# Tuning a nanobody against a clan AA aspartic protease

The starting design is a 117-residue nanobody that sits across several strands of a clan AA aspartic protease from a Chloroflexota bacterium. The structures and binding effects described here are all computed, and would need experiments to confirm them.

Target sequence: MLTGRINNLQARVTVEILDSNGQSNPIEVLLDTGFDGQLSLPVFVVRQFNLGRGILRFGELADGTQVQFMSYRATVLWDGQRRQVEVIESGNDPLLGMELLLGSRVTLEVRDGGPVTITPLP

Starting nanobody: QVQLVESGGGLVQSGDSLRLSCTASGRTFGIYIMGWYRQAPGKRRELVADITSRGFAYYADSVKGRFTISRDNTKDTVYLQMNSLKPEDTAVYYCNAEDWRENAEYWGKGTQVTVSS

The two are predicted to dock like this:
Amino acid sequence: MLTGRINNLQARVTVEILDSNGQSNPIEVLLDTGFDGQLSLPVFVVRQFNLGRGILRFGELADGTQVQFMSYRATVLWDGQRRQVEVIESGNDPLLGMELLLGSRVTLEVRDGGPVTITPLP
Amino acid sequence: QVQLVESGGGLVQSGDSLRLSCTASGRTFGIYIMGWYRQAPGKRRELVADITSRGFAYYADSVKGRFTISRDNTKDTVYLQMNSLKPEDTAVYYCNAEDWRENAEYWGKGTQVTVSS
């Protein structure tokens, strides 16, 4: 189970990311149903956690915009188990996306200080 | 178990183009990272290109600008368009599917590409 809270109309949860030494690093991430990837981290977080060698990826957004970004393979603790995830290096705010949430129930009580929980679907 | 079947290899001349196809069966294609690797005789298998489930591609420096990877999730197929082929592109090309969620990886049997000078 992952847990978090709503503050300033933002639902944030704590995700533990393993660094290159296998040590866990907690980070608060914004739950973003508009992001269809797994994790998005700003460059300074990627460097702080030393996620290893990234690869440059190319693609096209829905509006035809050509993009490129660095991508990293990382390991998170998800429901107490190790899971490999893609981290994209983007933006100024850590994001948790729908692809990582696949197979989960997300419960929000949308109020200041309201709980956020992420649990496996049966 | 996922089965991957490559096609489109052959013998061509330097400067020619080929398009490889790889069709997956048995499991949901749309969640995989699909890739093309190649192995020349006496050399290690190397990643040529891959493409995420969301359609974002990586290319090895040796093929960047000449090769294009794409996927069609409605046909469970990944393609490698190889332009301006060189003799050093001669290799067996393998299709790969990777499911990071299950820590699982699948390989095709390969298709031969031979580029004569």

The nanobody makes contact mainly through its CDR2 and CDR3 loops. CDR2 lies along the target strand running from Ile55 to Gly59 and also reaches the target's Asp36 and Glu99. CDR3 covers target residues Arg83 to Glu86, along with Arg73 and Leu102. Each trial alters the running best, initially this design, and is compared with it.

## CDR2 along the target strand

Trial 1 changes the binder's phenylalanine 56 to methionine. Phe56 rests against the target's Arg57, Phe58, Gly59, Val67 and Phe69, and its backbone hydrogen-bonds to Arg57. Predicted affinity falls sharply. The variant cannot be placed reliably on the target, but a flexible chain is plausibly a poor replacement for a flat, rigid ring on this surface.

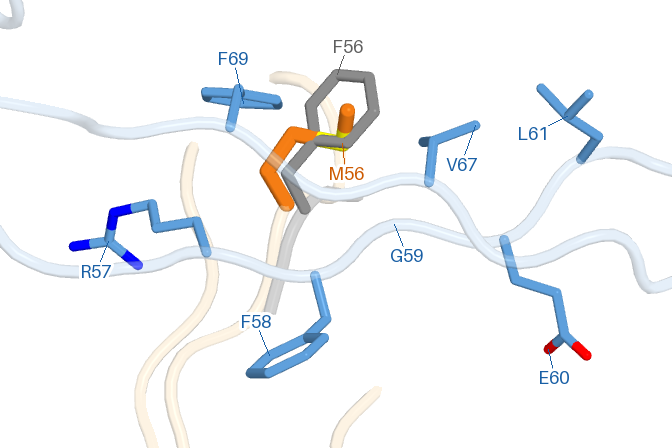
Phenylalanine 56 to methionine, with the old side chain in gray, the new one in orange, and target residues including Arg57, Val67 and Phe69 in blue. Throughout, dashed lines are the polar contacts of just the one model drawn; some don't hold up in repeat predictions, and the text doesn't count them.

Trial 2 moves next door, changing alanine 57 to asparagine. The binder's Ala57 shares a backbone-to-backbone hydrogen bond with the target's Phe58. The result is a predicted loss, with no dependable model of the complex. Asparagine is often a poor fit for strands and may disturb this pairing.

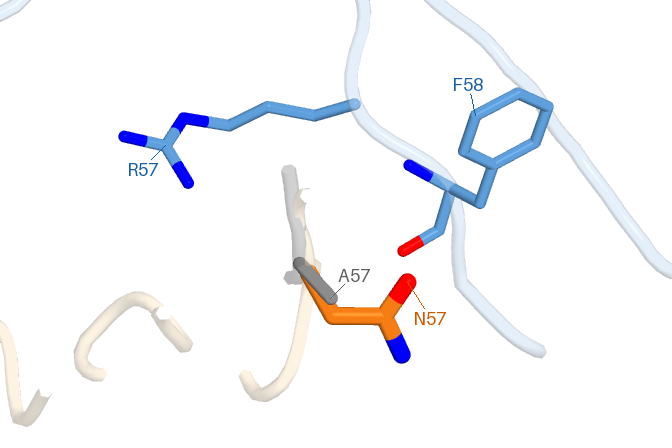
Alanine 57 to asparagine, beside the target's Arg57 and Phe58.

Trial 3 changes phenylalanine 56 to tryptophan, enlarging the ring that lies between the target's Arg57 and Phe69. The substitution is disfavored by the calculation. Trp56 keeps the hydrogen bond and most of the packing, but leaves the target's Phe58. Elsewhere, binder Arg54 loses touch with target Gly37, and binder Trp100 trades target Arg73 for Gln38. The extra bulk seems to shift how the nanobody sits.

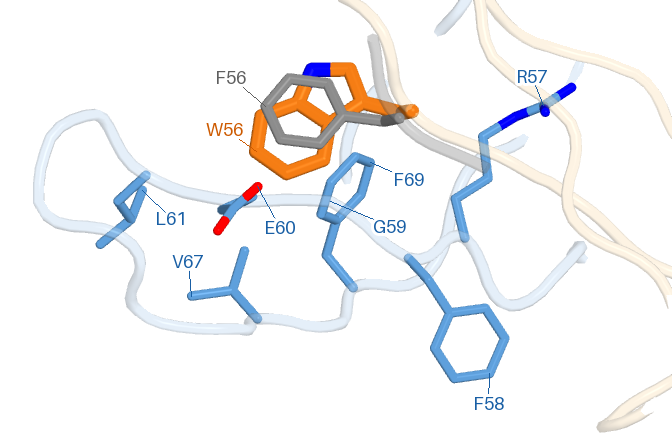
Phenylalanine 56 to tryptophan, with target residues Arg57 to Leu61, Val67 and Phe69.

## Around the target's Asp36 and Arg83

In trial 4, the substitution is arginine 54 to tryptophan. The arginine lies against the target's Asp36 and Gly37 and forms a salt bridge with Asp36. Predicted affinity is essentially unchanged, so the starting design stays. Trp54 keeps both neighbors and adds the target's Phe35, Phe69 and Ile88. This hydrophobic contact may roughly repay the lost salt bridge, or the position may simply contribute little.

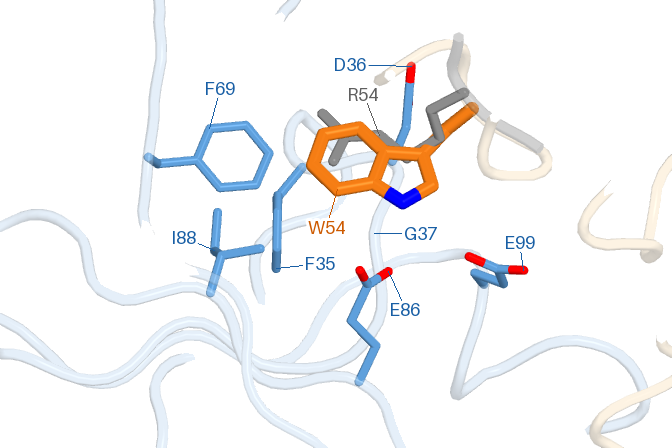
Arginine 54 to tryptophan, among the target's Phe35, Asp36, Gly37, Phe69 and Ile88.

Trial 5 changes arginine 101 to lysine in CDR3. Arg101 touches the target's Leu102 and hydrogen-bonds to its backbone, while sitting near the positive charge of target Arg83. Predicted affinity rises, and Lys101 joins the running best. The lysine leaves Leu102 and settles against Arg83. Since the like charges remain close and a hydrogen bond disappears, the contacts do not explain the gain.

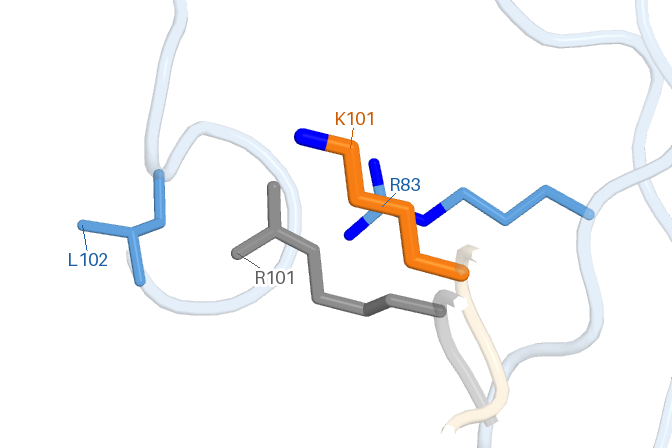
Arginine 101 to lysine, with the target's Arg83 and Leu102.

## The surface around the target's Arg57

Trial 6 changes phenylalanine 56 to tyrosine, adding a hydroxyl to the ring that covers the target's Arg57 to Gly59, Val67 and Phe69. The calculation has no clear preference, and Phe56 stays. Tyr56 holds the backbone hydrogen bond and the packing against Arg57, Gly59 and Phe69, though not against Phe58 or Val67. Set beside methionine and tryptophan, this suggests that a single aromatic ring is the shape that suits the site.

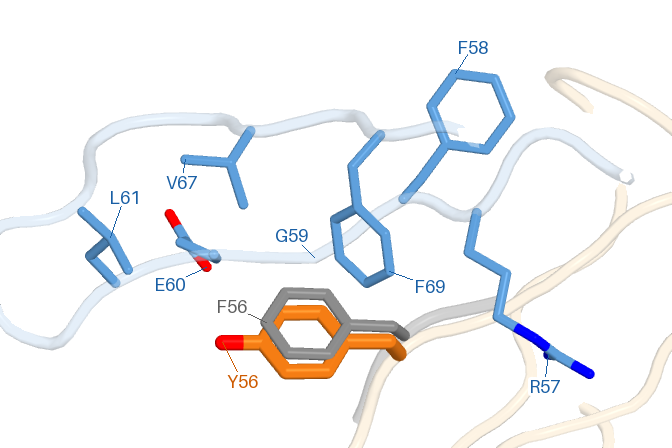
Phenylalanine 56 to tyrosine, with the target's Arg57, Phe58, Gly59, Val67 and Phe69.

Trial 7 combines serine 53 to tyrosine, phenylalanine 56 to glutamate, tyrosine 58 to tryptophan and lysine 101 to tryptophan. On the target, the serine hydrogen-bonds to Glu99, the phenylalanine covers the patch around Phe69, the tyrosine touches Ile55 and the lysine meets Arg83. A large predicted loss follows, and no trustworthy binding arrangement emerges. Putting a charge on the largely hydrophobic patch under position 56 is a reasonable suspect, but any of the substitutions could contribute.

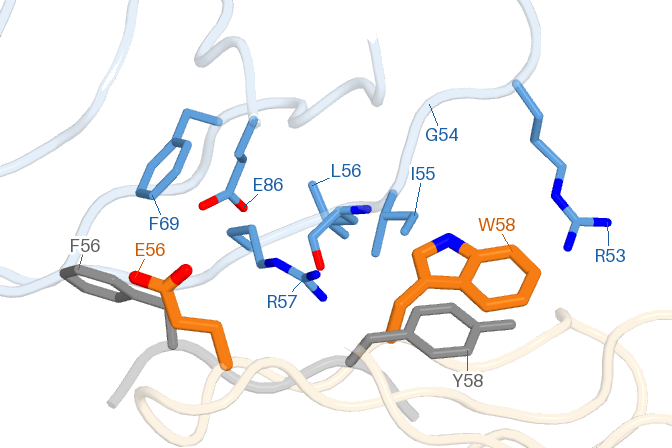
Phenylalanine 56 to glutamate and tyrosine 58 to tryptophan, with target residues including Ile55, Arg57, Phe69 and Glu86.

Trial 8 changes threonine 52 to serine, removing a methyl group from a binder residue that leans on the target's Arg57. Predicted affinity falls. Ser52 still touches Arg57, so the contacts offer no clear cause. Threonine's branched side chain may fill the space better or steady the loop.

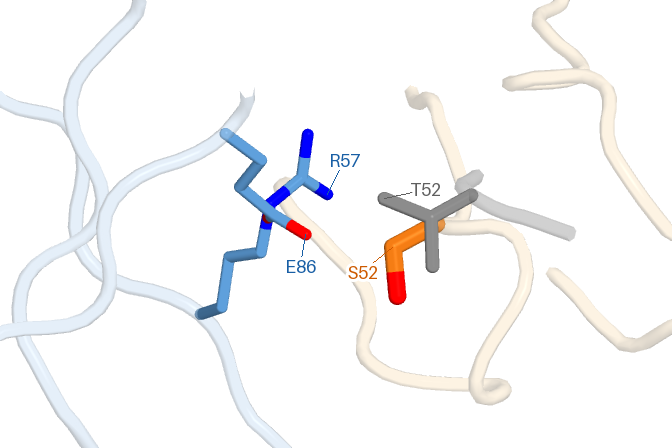
Threonine 52 to serine, near the target's Arg57 and Glu86.

Trial 9 revisits that contact with target Arg57, changing threonine 52 to lysine. This too is disfavored by the calculation, although Lys52 keeps the contact and adds a salt bridge to the target's Glu86. The hydrogen bond to target Glu99 passes from the binder's Ser53 to its Tyr32, and binder Arg54 slips off target Gly37. That rearrangement, or a positive charge beside Arg57, may cost more than the salt bridge returns.

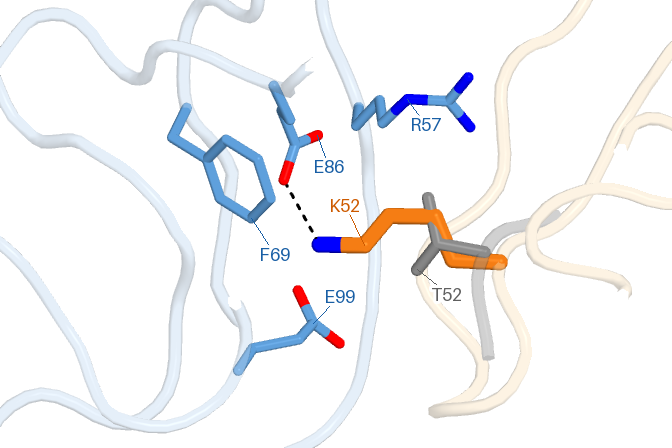
Threonine 52 to lysine, with the target's Arg57, Phe69, Glu86 and Glu99.

Trial 10 changes aspartate 50 to leucine. The binder's Asp50 forms a salt bridge with the target's Arg57. Predicted affinity falls steeply, and the variant's position on the target becomes uncertain. Leucine has a broadly similar shape but no charge, so it probably leaves Arg57 crowded by the binder without a neutralizing partner.

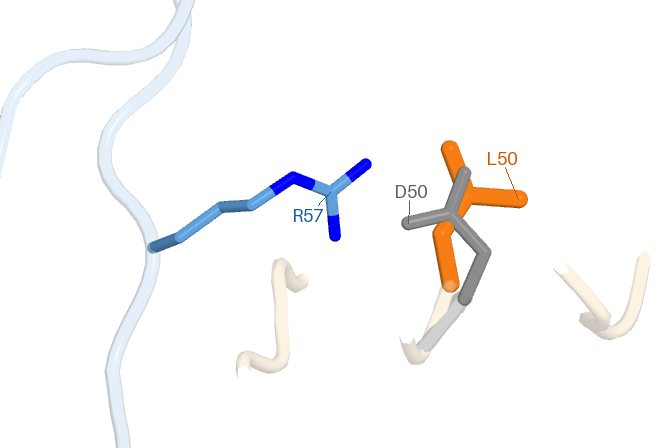
Aspartate 50 to leucine, laid onto the earlier design's pose beside the target's Arg57.

## CDR3 and CDR1 near the target's Arg73 and Glu86

Trial 11 changes glutamate 98 to serine in CDR3, where the glutamate makes a salt bridge with the target's Arg73. The calculation strongly disfavors it and settles on no convincing complex. Serine is short and neutral, so it likely lacks both the reach and the charge to pair with that arginine.

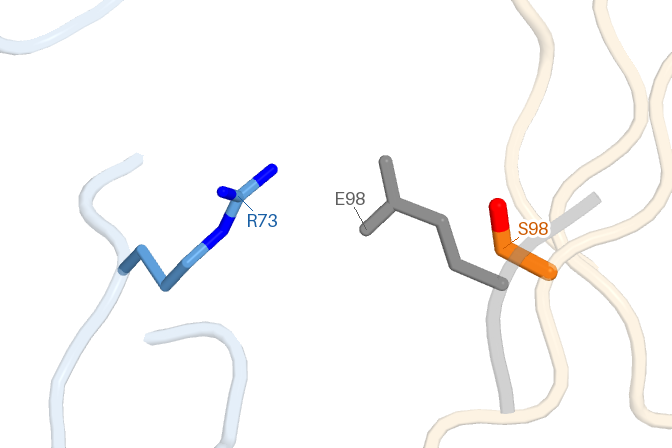
Glutamate 98 to serine, with the target's Arg73.

Trial 12 changes tryptophan 100 to valine. In the running best, Trp100 spreads over the target's Arg73, Gln84, Val85 and Glu86, and shares a backbone hydrogen bond with Gln84. The predicted loss is large. Val100 reaches only Gln84 and Val85 and lacks that bond, although binder Lys101 gains one to the backbone of target Leu102. Valine appears too small for a surface that a ring can span.

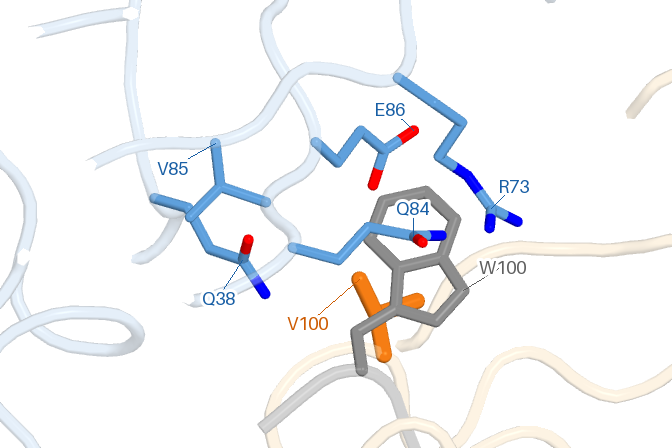
Tryptophan 100 to valine, with the target's Gln38, Arg73 and Gln84 to Glu86.

Trial 13 changes tyrosine 32 to histidine in CDR1. In the running best, Tyr32 touches the target's Gln38, Glu86 and Glu99 and hydrogen-bonds to Glu86. This brings a predicted gain, and His32 is carried forward with Lys101. The histidine keeps only the packing and hydrogen bond with Glu86. A smaller polar ring may sit more comfortably in this acidic spot, despite touching less of it.

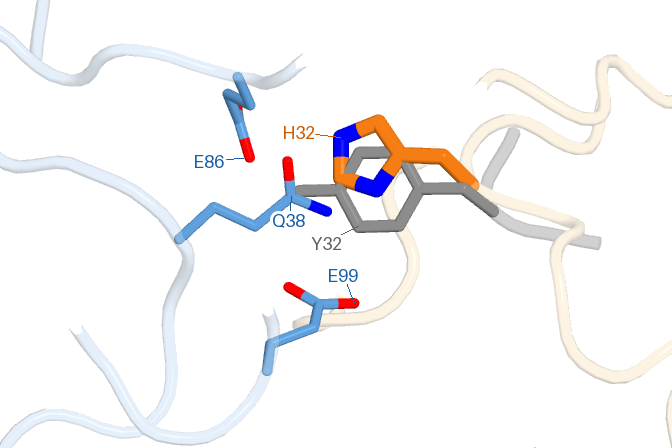
Tyrosine 32 to histidine, among the target's Gln38, Glu86 and Glu99.

## Across CDR2 and CDR3

Trial 14 changes arginine 54 to lysine, alanine 57 to leucine, lysine 101 to arginine and asparagine 103 to histidine. In that order, the old residues form the salt bridge to target Asp36, pair with the backbone of target Phe58, rest on target Arg83 and graze target Gln84. Predicted affinity falls.

Lys54 keeps the salt bridge while exchanging target Gly37 for Glu99, and Leu57 and Arg101 preserve their predecessors' contacts. His103 lies against Gln84 and hydrogen-bonds to the backbone of target Arg82, while binder Phe56 loses target Phe58 and gains Glu86. Undoing the substitution from trial 5 may contribute to the loss, but the effects cannot be separated.

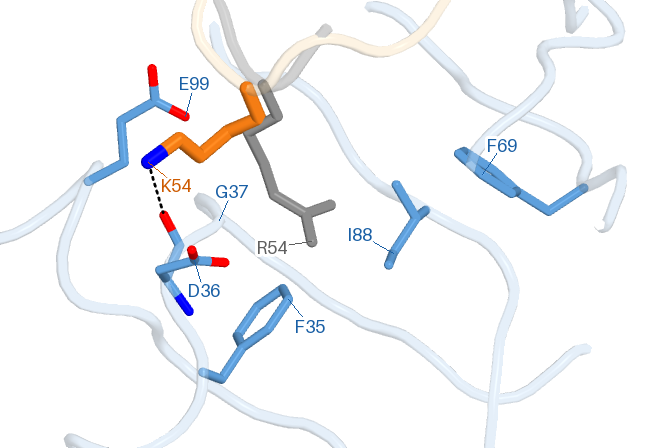
Arginine 54 to lysine, with target residues including Asp36, Gly37 and Glu99.

Trial 15 brings together serine 53 to leucine, arginine 54 to glutamine, tryptophan 100 to arginine and lysine 101 to tyrosine. Their target partners beforehand are Glu99 for the serine, Asp36 and Gly37 for the arginine, Arg73 and Gln84 to Glu86 for the tryptophan, and Arg83 for the lysine. The combination is disfavored by the calculation.

Leu53 touches Glu99 without a hydrogen bond, while the binder's Gln54 and His32 each form one to it. Gln54 stays against Asp36 and Gly37, replacing the salt bridge with a bond to Asp36's backbone, and Tyr101 rests on Arg83. Arg100 only brushes the target's Gln38, Arg83 and Gln84. Losing the ring there is a plausible cause, given the valine result, though this trial does not isolate it.

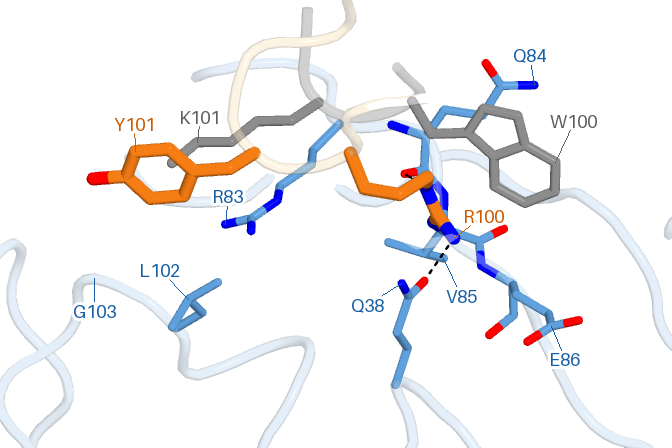
Tryptophan 100 to arginine and lysine 101 to tyrosine, with target residues including Gln38, Arg83 to Glu86 and Leu102.

Trial 16 changes arginine 54 to glycine, phenylalanine 56 to tyrosine, tyrosine 58 to glutamine and tryptophan 100 to phenylalanine. On the target, the old residues respectively meet Asp36 and Gly37, the patch around Arg57 and Phe69, Ile55, and the surface formed by Arg73 and Gln84 to Glu86. Predicted affinity rises, and all four substitutions enter the running best.

Gly54 makes no lasting contact with the target. Tyr56 keeps the old ring's contacts except Val67, and Gln58 still touches Ile55. Phe100 covers the same residues as tryptophan, without the backbone bond to Gln84, and binder His32 gains a hydrogen bond to target Glu99. Less bulk may let the loops settle better, but no single substitution can take the credit.

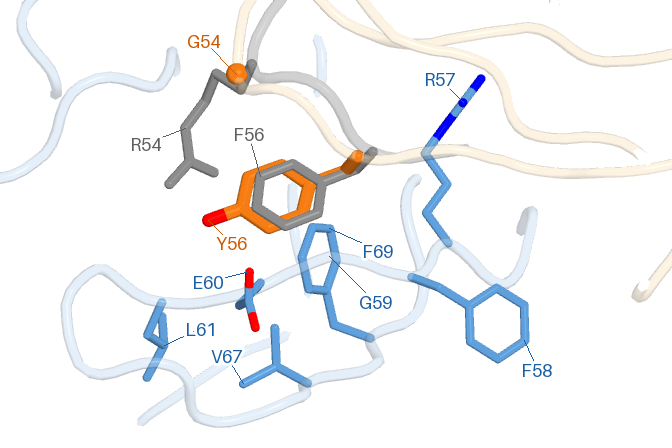
Phenylalanine 56 to tyrosine and arginine 54 to glycine, with target residues including Arg57, Phe58, Gly59 and Phe69.

## The whole interface

The design from trial 16 is the overall best, with predicted affinity far above that of the start. It differs by His32, Gly54, Tyr56, Gln58, Phe100 and Lys101. Its interface is modelled with confidence and also includes binder Phe29 resting against the target's Leu102.

Final nanobody: QVQLVESGGGLVQSGDSLRLSCTASGRTFGIHIMGWYRQAPGKRRELVADITSGGYAQYADSVKGRFTISRDNTKDTVYLQMNSLKPEDTAVYYCNAEDFKENAEYWGKGTQVTVSS

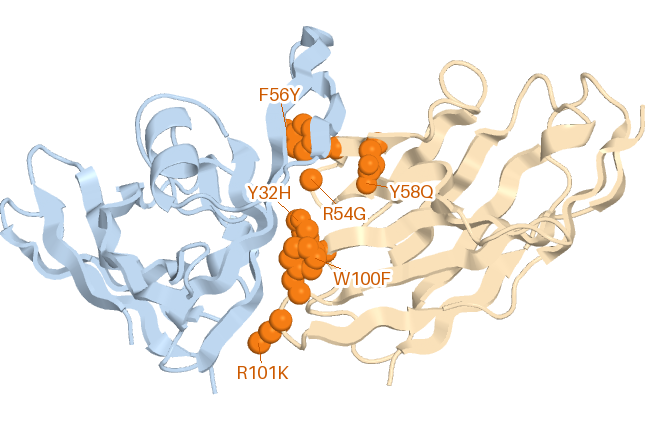
The final complex, with the target in pale blue, the binder in pale orange and the side chains that differ from the start as orange spheres.

Against this target, the predictions favor acidic side chains facing its arginines: binder Asp50 opposite target Arg57, and binder Glu98 opposite target Arg73. They also favor an aromatic ring beside each pair. Binder position 56 suits phenylalanine or tyrosine, while position 100 accommodates tryptophan or, in the final combination, phenylalanine.

Around that core, the calculation prefers the binder to have threonine at 52, histidine over tyrosine at 32, lysine over arginine at 101, and alanine over asparagine at 57, where the backbones pair. Positions 54 and 58 look more permissive, and the salt bridge to target Asp36 appears dispensable.

The predictions argue against replacing either acid with a neutral residue, removing either ring, or enlarging the ring at 56 to tryptophan. Extra contacts alone do not guarantee a predicted gain, and the favored designs keep the charge pairs and aromatic packing intact while carrying smaller side chains around them.